# Substitutions in a nanobody against a RelE/ParE family toxin

The target is a type II toxin-antitoxin system RelE/ParE family toxin from Betaproteobacteria.

Target sequence: MNLVVEAQAQAELNDARDYYLEHASANIARAFLEQFERAVNLLRMHPALGTPVSARLRKLPLRRFPYWLIYRLHGETLSILAVAHQRRRPGYWSRWR

Starting nanobody, numbered sequentially: QVQLVESGGGLVQVGGSLRLSCVVSGSLTGFKYYGWYRQAPGKRREMVADILIIGAANYAGSVKGRFTISRDNAKKTSYLQMNNVKPEDTGVYYCRLLQNNVYWGQGTQVTVSS

The predicted pose of the binder on its target:
Amino acid sequence: MNLVVEAQAQAELNDARDYYLEHASANIARAFLEQFERAVNLLRMHPALGTPVSARLRKLPLRRFPYWLIYRLHGETLSILAVAHQRRRPGYWSRWR
Amino acid sequence: QVQLVESGGGLVQVGGSLRLSCVVSGSLTGFKYYGWYRQAPGKRREMVADILIIGAANYAGSVKGRFTISRDNAKKTSYLQMNNVKPEDTGVYYCRLLQNNVYWGQGTQVTVSS
Repeated sequence: MNLVVEAQAQAELNDARDYYLEHASANIARAFLEQFERAVNLLRMHPALGTPVSARLRKLPLRRFPYWLIYRLHGETLSILAVAHQRRRPGYWSRWR
Repeated sequence: QVQLVESGGGLVQVGGSLRLSCVVSGSLTGFKYYGWYRQAPGKRREMVADILIIGAANYAGSVKGRFTISRDNAKKTSYLQMNNVKPEDTGVYYCRLLQNNVYWGQGTQVTVSS
């Protein structure tokens, strides 16, 4: 199964990691990245695990961190479209496709 | 205690290639989240490439398609393969490791000449 992390999701990962580096610790920033990797690996095994958001999109919460992983499966490609903080409104990705 | 040592820098002609290496010494384990950063004279240090997740790396737009970050965990080493280099790639290149702290190397100079 092919993994694609879209540009928006990459930017959000960078921002979240840097937020935790600045406001918490290197250990917490690393743990955030490890929880993201865990979630992606889980979705590779069970792509229907997340909650439907639209016809093509699903969301999965990250363990320990207040983020939604917004994704879709198309063919053999798992695409991560956003890594959105749960306190943000869920509007901006809902217009995608 | 933990040291990151860059090597492989030097003079390279425009359009050429160079491979940088970053070796980690010490007893630290879990070498997953390497990054390469660069600083040109008079500019801020900027991200060039970052290993953020399994099977993917984040690249600055200016190097995408030309540079490739990789790692060899057995050798405690990260690599930056620089292809089709341009004058704007000139600068000091730093290795970064995110583990229990943020570790930086001392830097290696890359100079692109025409």

All structures and binding effects here are computed, and none is measured.

## 1. Tyr33Phe and Ile53Val

In the starting nanobody, our first template, Tyr33 of CDR1 lies against target Arg30, Leu33, Glu34 and Glu37 and hydrogen-bonds to Glu37. Ile53 of CDR2 only grazes that glutamate.

There is reason to expect that this pair weakens binding. Val53 gains packing and a backbone hydrogen bond with target Glu37, but Phe33 touches only target Arg17 and Leu33. Losing the tyrosine hydroxyl may unmoor the ring, although neither substitution is tested alone.

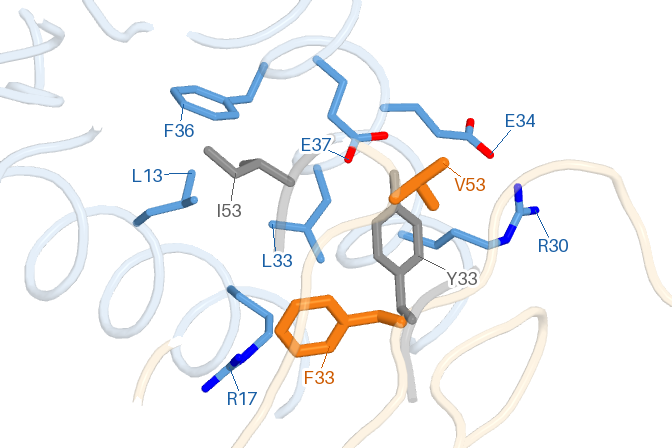
Tyr33Phe and Ile53Val near target Arg17, Leu33 and Glu37, with old side chains gray, new ones orange and target residues blue. The close-ups each come from a single predicted structure, whose polar contacts are dashed; a bond that most other predictions lack is treated as absent in the text.

## 2. Lys32Gly, Tyr33His and Leu52Ile

Unlike its neighbor Tyr33, the binder's Lys32 has no steady partner, while Leu52 in CDR2 brushes target Leu33 and Glu37.

This mutant versus the template: far weaker, by prediction. No reliable bound structure emerges, so contacts cannot tell us which substitution is responsible.

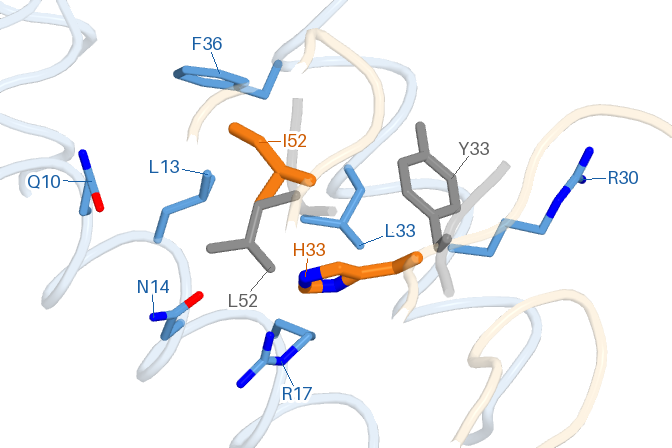
Tyr33His and Leu52Ile with target Arg17, Arg30, Leu33 and Phe36.

## 3. Tyr33Arg and Ile53Leu

Both original residues meet target Glu37, Tyr33 through a hydrogen bond and Ile53 only faintly.

With these substitutions in place, the binder is predicted to fall far short of the template, and its placement is uncertain. Arginine might seem a natural partner for the target's glutamates, but it may be a poor substitute for a flat packing ring.

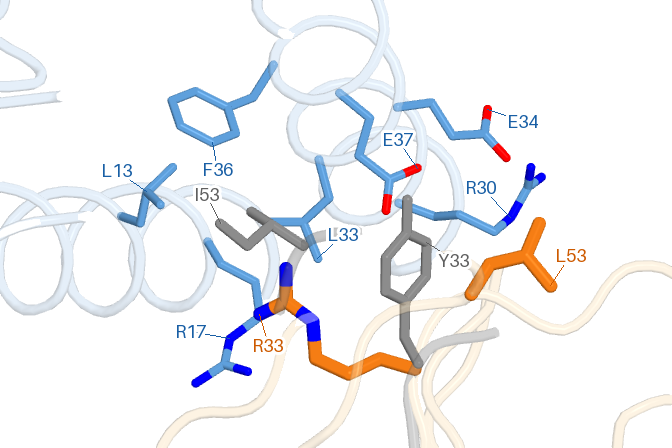
Tyr33Arg and Ile53Leu overlaid on the template's pose, near target Leu33, Glu34 and Glu37.

## 4. Ile54Gly and Asn100Asp

Ile54 in CDR2 rests on target Glu37 and makes a backbone hydrogen bond to it. Asn100 in CDR3 skims target Ala26, Asn27 and Arg30.

Altering both greatly loosens the predicted grip, leaving no trustworthy pose. Glycine removes a packing side chain and adds flexibility, which could unsettle CDR2.

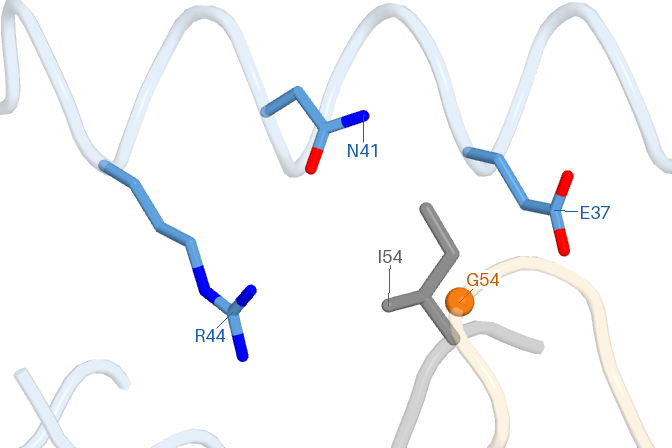
Ile54Gly overlaid on the template's pose, near target Glu37, Asn41 and Arg44.

## 5. Asn58Asp and Arg96Gln

Asn58 in CDR2 lightly touches target Gln10 and Asn14, and Arg96 in CDR3 sits near the like-charged target Arg17.

The predicted consequence is weakened binding. Removing a repulsion sounds helpful, but without a dependable pose the loss goes unexplained.

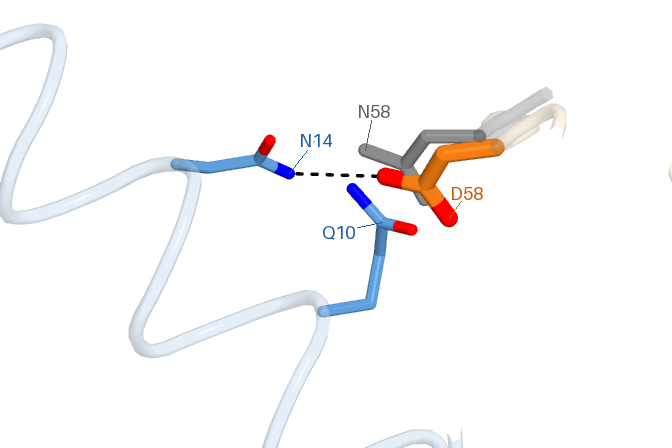
Asn58Asp beside target Gln10 and Asn14.

## 6. Tyr33Trp and Gln99Asp

Tyr33 spans the target helix from Arg30 to Glu37, while Gln99 in CDR3 makes a backbone hydrogen bond to target Arg30.

I'd call this pair a heavy loser for predicted binding. The binder cannot be placed with confidence. Tryptophan may be too bulky for the tyrosine's site, though its effect is not isolated.

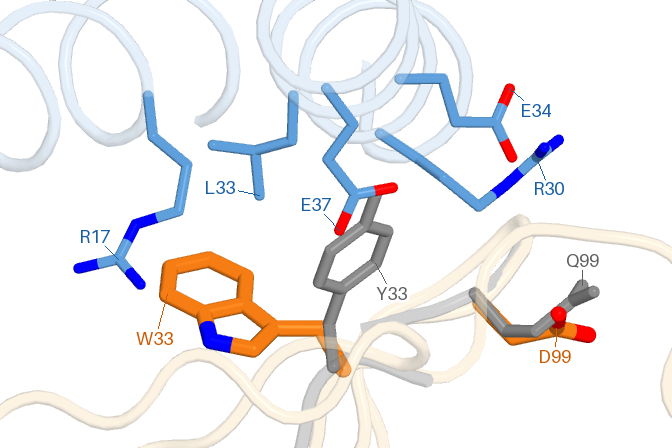
Tyr33Trp and Gln99Asp overlaid on the template's pose, near target Arg30, Leu33 and Glu37.

## 7. Tyr33Arg and Arg96Met

This mutant replaces both the ring bonded to target Glu37 and the positive charge near target Arg17.

There is reason to expect much weaker binding. No convincing pose is found, and any relief from repulsion apparently fails to make up for the lost tyrosine.

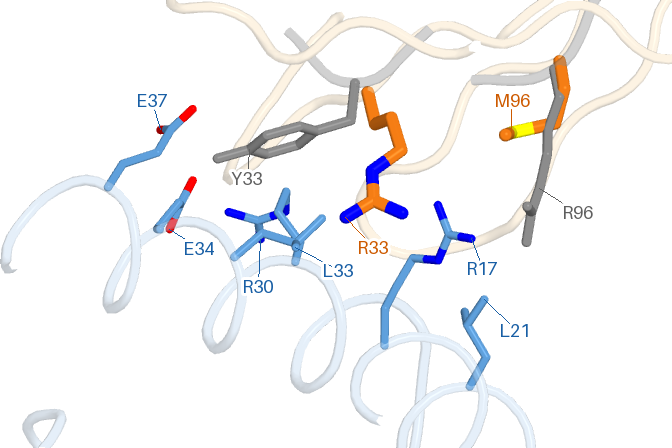
Tyr33Arg and Arg96Met overlaid on the template's pose, near target Arg17, Leu33 and Glu37.

## 8. Phe31Arg

Phe31 in CDR1 makes no lasting contact with the target.

Phe31Arg versus the template: stronger predicted binding. Arg31 lies against target Glu34 and forms a salt bridge with target Glu37. A long, positive side chain probably puts an idle position to work on this acidic patch. This mutant becomes the template.

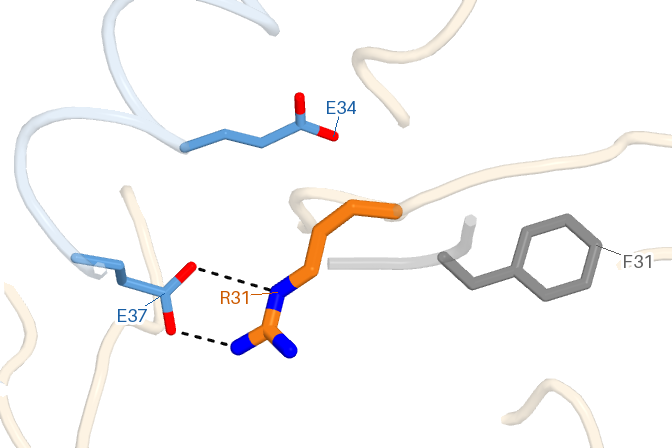
Phe31Arg near target Glu34 and Glu37, with the old binder overlaid on the new pose.

## 9. Leu98Ile, Asn100Asp and Asn101Gly

In CDR3, Leu98 nestles among target Arg17, Ala26, Ala29 and Arg30. The two asparagines merely skim the area around target Ala26.

With all three in place, the binder is predicted to underperform the template badly. Ile98 touches only target Arg17 and Leu21, and binder Ile54 loses a contact with target Val40. Positions 100 and 101 stay peripheral, so I suspect that isoleucine, branching closer to the backbone, fits the leucine's site poorly.

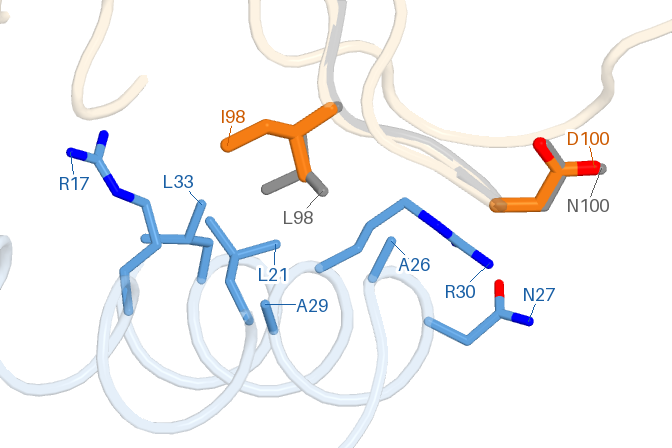
Leu98Ile and Asn100Asp with target Arg17, Leu21, Ala26 and Arg30.

## 10. Ala56Leu and Asn100Asp

Ala56 in CDR2 hardly reaches target Val5, and Asn100 is at the fringe of target Ala26, Asn27 and Arg30.

These changes tighten the binder's modelled grip. Leu56 settles against target Val5, and binder Leu52 gains packing with target Leu33 and Glu37, although Ile54 leaves target Val40. Asp100 remains marginal, making the larger hydrophobic residue at 56 the likelier contributor. Both substitutions join the template.

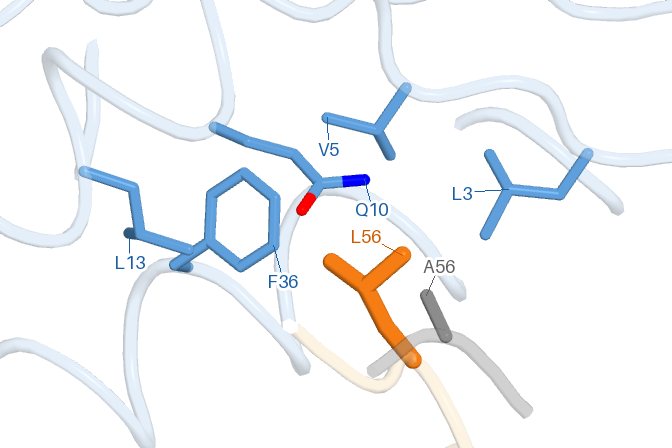
Ala56Leu with target Leu3, Val5 and Gln10.

## 11. Ile53Ser, Leu56His and Gln99Leu

In this template, Ile53 has packing and a backbone hydrogen bond with target Glu37. Leu56 touches target Val5, and Gln99 has its backbone bond to target Arg30.

The computed consequence is strengthened binding. Ser53 trades packing for another hydrogen bond to target Glu37. His56 keeps target Val5 and hydrogen-bonds to target Gln10, while Leu99 adds packing against target Arg30. The Arg31 salt bridge, which had lapsed in the template, returns. Better polar pairing may explain the gain, but the credit cannot be divided. All three carry forward.

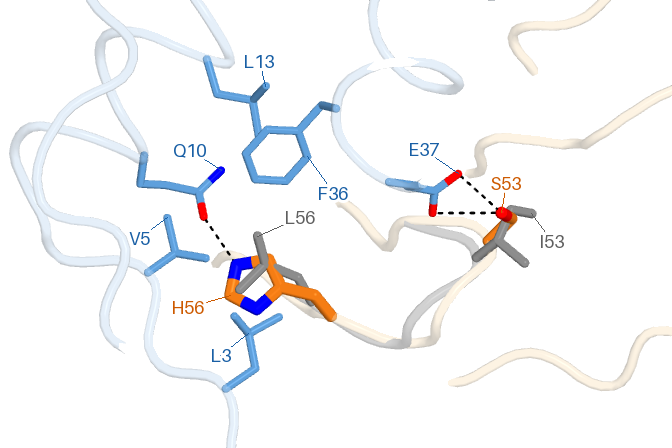
Leu56His and Ile53Ser with target Val5, Gln10 and Glu37.

## 12. Leu99Asp

Leu99 lies along target Arg30 and holds it through a backbone hydrogen bond.

I'd call Leu99Asp neutral for predicted binding. Asp99 keeps the backbone bond and swaps packing for a salt bridge to the same arginine, apparently a roughly even trade. The template keeps leucine.

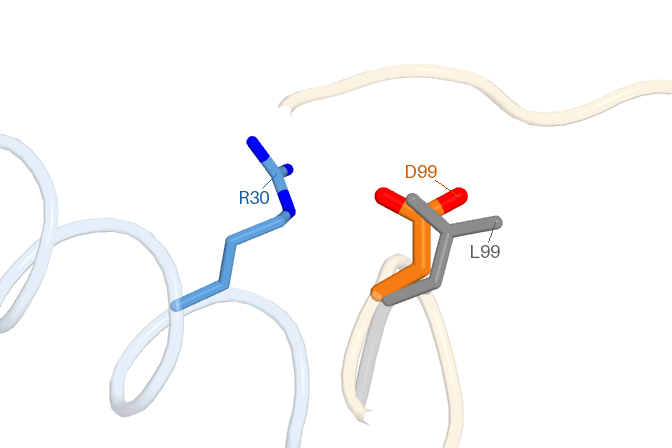
Leu99Asp beside target Arg30.

## 13. Asn58Leu and Leu99Asp

Asn58 now rests against target Gln10, and Leu99 against target Arg30.

There is reason to expect weaker binding from this pair. Asp99 forms its salt bridge again, and Leu58 touches target Val5 and Gln10. Despite some new contacts elsewhere, His56 loses its bond to target Gln10, Tyr33 leaves target Glu34, and Leu52 leaves target Leu33. Since Leu99Asp alone is about neutral, Asn58Leu is the likely cause, perhaps by shifting the interface.

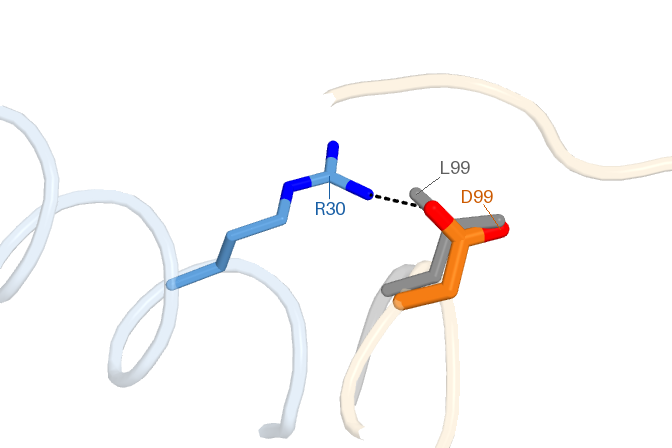
Leu99Asp in the double mutant, beside target Arg30.

## 14. Thr29Ser and Tyr33His

Thr29 in CDR1 has no stable target partner, whereas Tyr33 still covers target Arg30, Leu33, Glu34 and Glu37.

This mutant versus the template: weaker, as modelled. Ser29 only grazes target Arg30. His33 hydrogen-bonds to target Glu37 but packs against target Leu33 alone, and Ile54 loses its backbone bond while gaining target Val40. This suggests that the tyrosine's broad packing matters alongside its hydrogen bond.

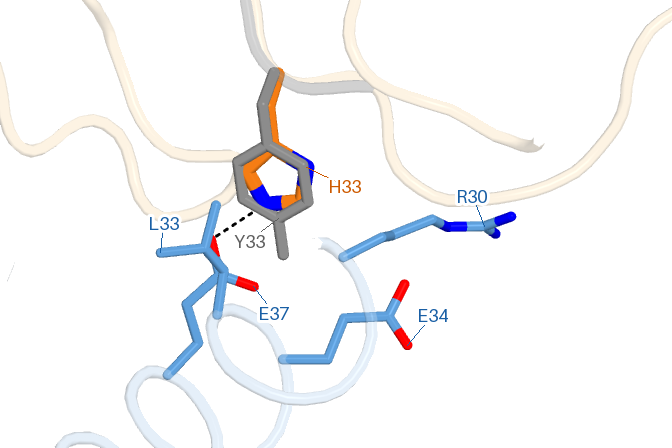
Tyr33His with target Arg30, Leu33, Glu34 and Glu37.

## 15. Arg31His, Leu98Gln and Leu99Asp

Arg31 pairs with target Glu37, Leu98 fills the site by target Ala26 and Ala29, and Leu99 leans on target Arg30.

With these substitutions, the binder is expected to trail the template by a wide margin. Its pose is unresolved. Histidine is mostly uncharged and glutamine is polar, so losing the salt bridge, the hydrophobic packing or both could be responsible.

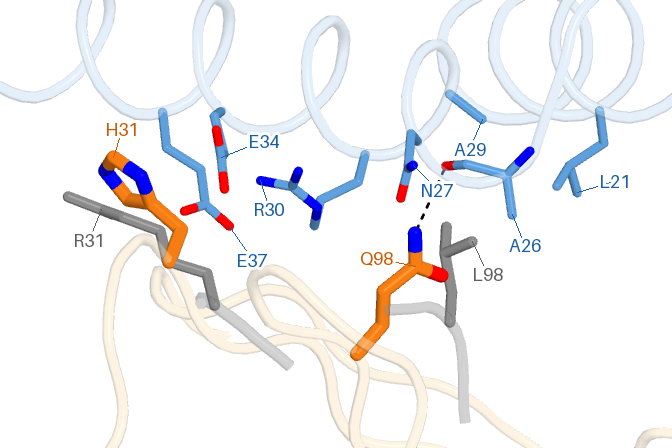
Leu98Gln and Arg31His with target Ala26, Ala29, Glu34 and Glu37.

## 16. Leu52Val and Leu99Asn

Leu52 sits against target Leu33, Phe36 and Glu37, while Leu99 contacts target Arg30.

Changing both sharply loosens the predicted grip. Asn99 preserves the leucine's contacts, but Val52 meets only target Leu13. Binder Ser53 picks up target Phe36 and loses both hydrogen bonds to target Glu37. The shorter valine probably reseats CDR2 unfavorably.

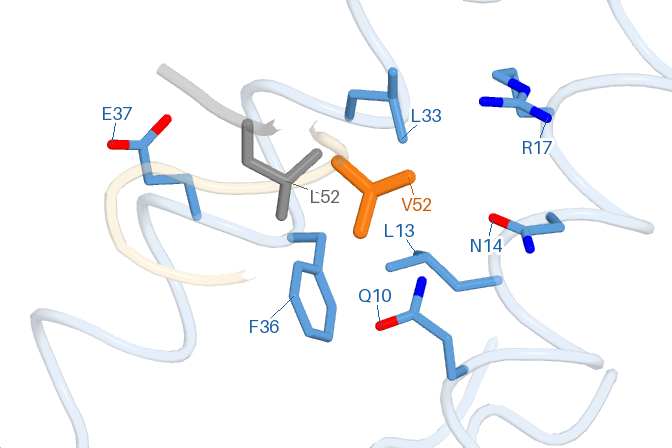
Leu52Val with target Leu13, Leu33, Phe36 and Glu37.

## 17. Tyr33Leu, Asn58Tyr and Val102Gly

Tyr33 bonds to target Glu37, Asn58 touches target Gln10, and Val102 in CDR3 brushes target Leu21 and Ala26.

The expected consequence is greatly weakened binding. There is no reliable structure to interpret, though the result fits every other mutant lacking Tyr33.

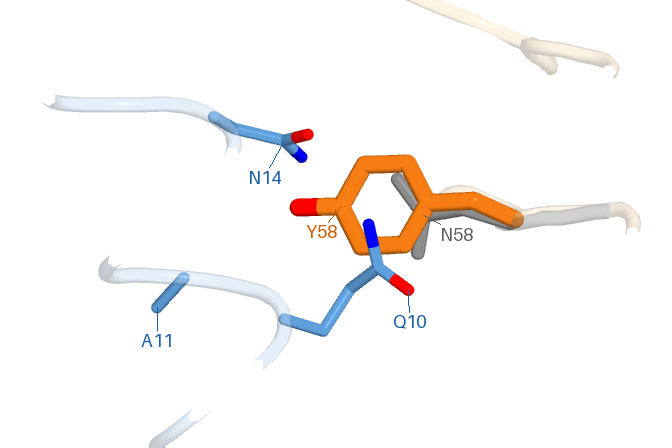
Asn58Tyr overlaid on the template's pose, near target Gln10, Ala11 and Asn14.

## 18. Leu99Phe

Leu99 has one target partner, Arg30, which it engages through packing and a backbone hydrogen bond.

I'd call Leu99Phe a big loser for predicted binding. Phe99 spreads over target Arg17, Leu21, Ala26, Ala29, Arg30 and Leu33, but the backbone bond disappears. Tyr33 also loses target Glu34, and Leu52 loses target Leu33. The ring seems to intrude on the site used by Leu98, gaining contacts at the expense of the overall fit.

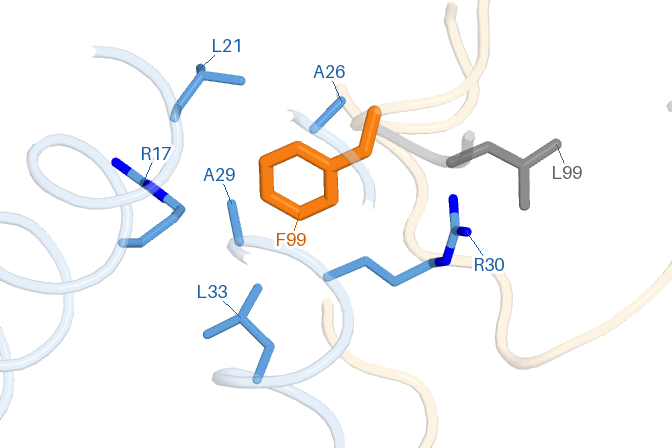
Leu99Phe with target Arg17, Leu21, Ala26, Ala29, Arg30 and Leu33.

## What this target wants from a binder

The best design is mutant 11, which carries Phe31Arg, Ile53Ser, Ala56His, Gln99Leu and Asn100Asp. It is predicted to bind far better than the starting nanobody, with a confidently modelled interface.

Final sequence: QVQLVESGGGLVQVGGSLRLSCVVSGSLTGRKYYGWYRQAPGKRREMVADILSIGHANYAGSVKGRFTISRDNAKKTSYLQMNNVKPEDTGVYYCRLLLDNVYWGQGTQVTVSS

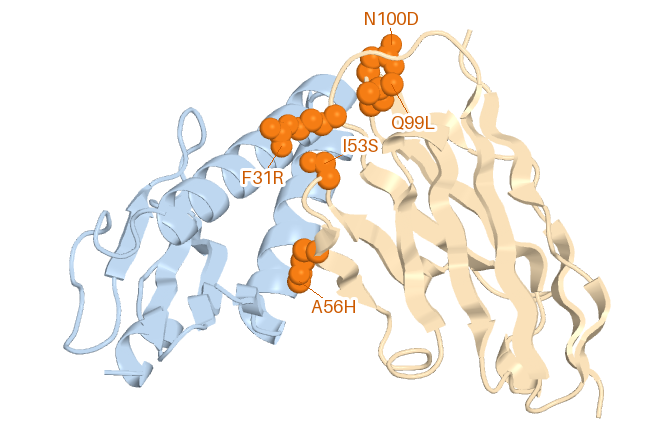
The final complex, with the target pale blue, the binder pale orange and side chains that differ from the start as orange spheres.

The predictions favor surrounding target Glu37 with a positive charge at binder position 31, tyrosine at 33, and hydrogen bonds from Ser53 and the Ile54 backbone. They also favor leucine at 52, against target Leu33 and Phe36, and at 98, by target Ala26 and Ala29. His56 and Asn58 cover the target's Val5 and Gln10 patch, while Asp50, never varied, forms a salt bridge with target Arg17. Position 99 accepts leucine or aspartate, both of which keep the backbone bond to target Arg30.

The predictions argue against phenylalanine at 99 and leucine at 58. Replacing Tyr33, Leu52, Ile54 or Leu98 also looks risky, even with a similar side chain, although that evidence comes entirely from mutants with more than one substitution.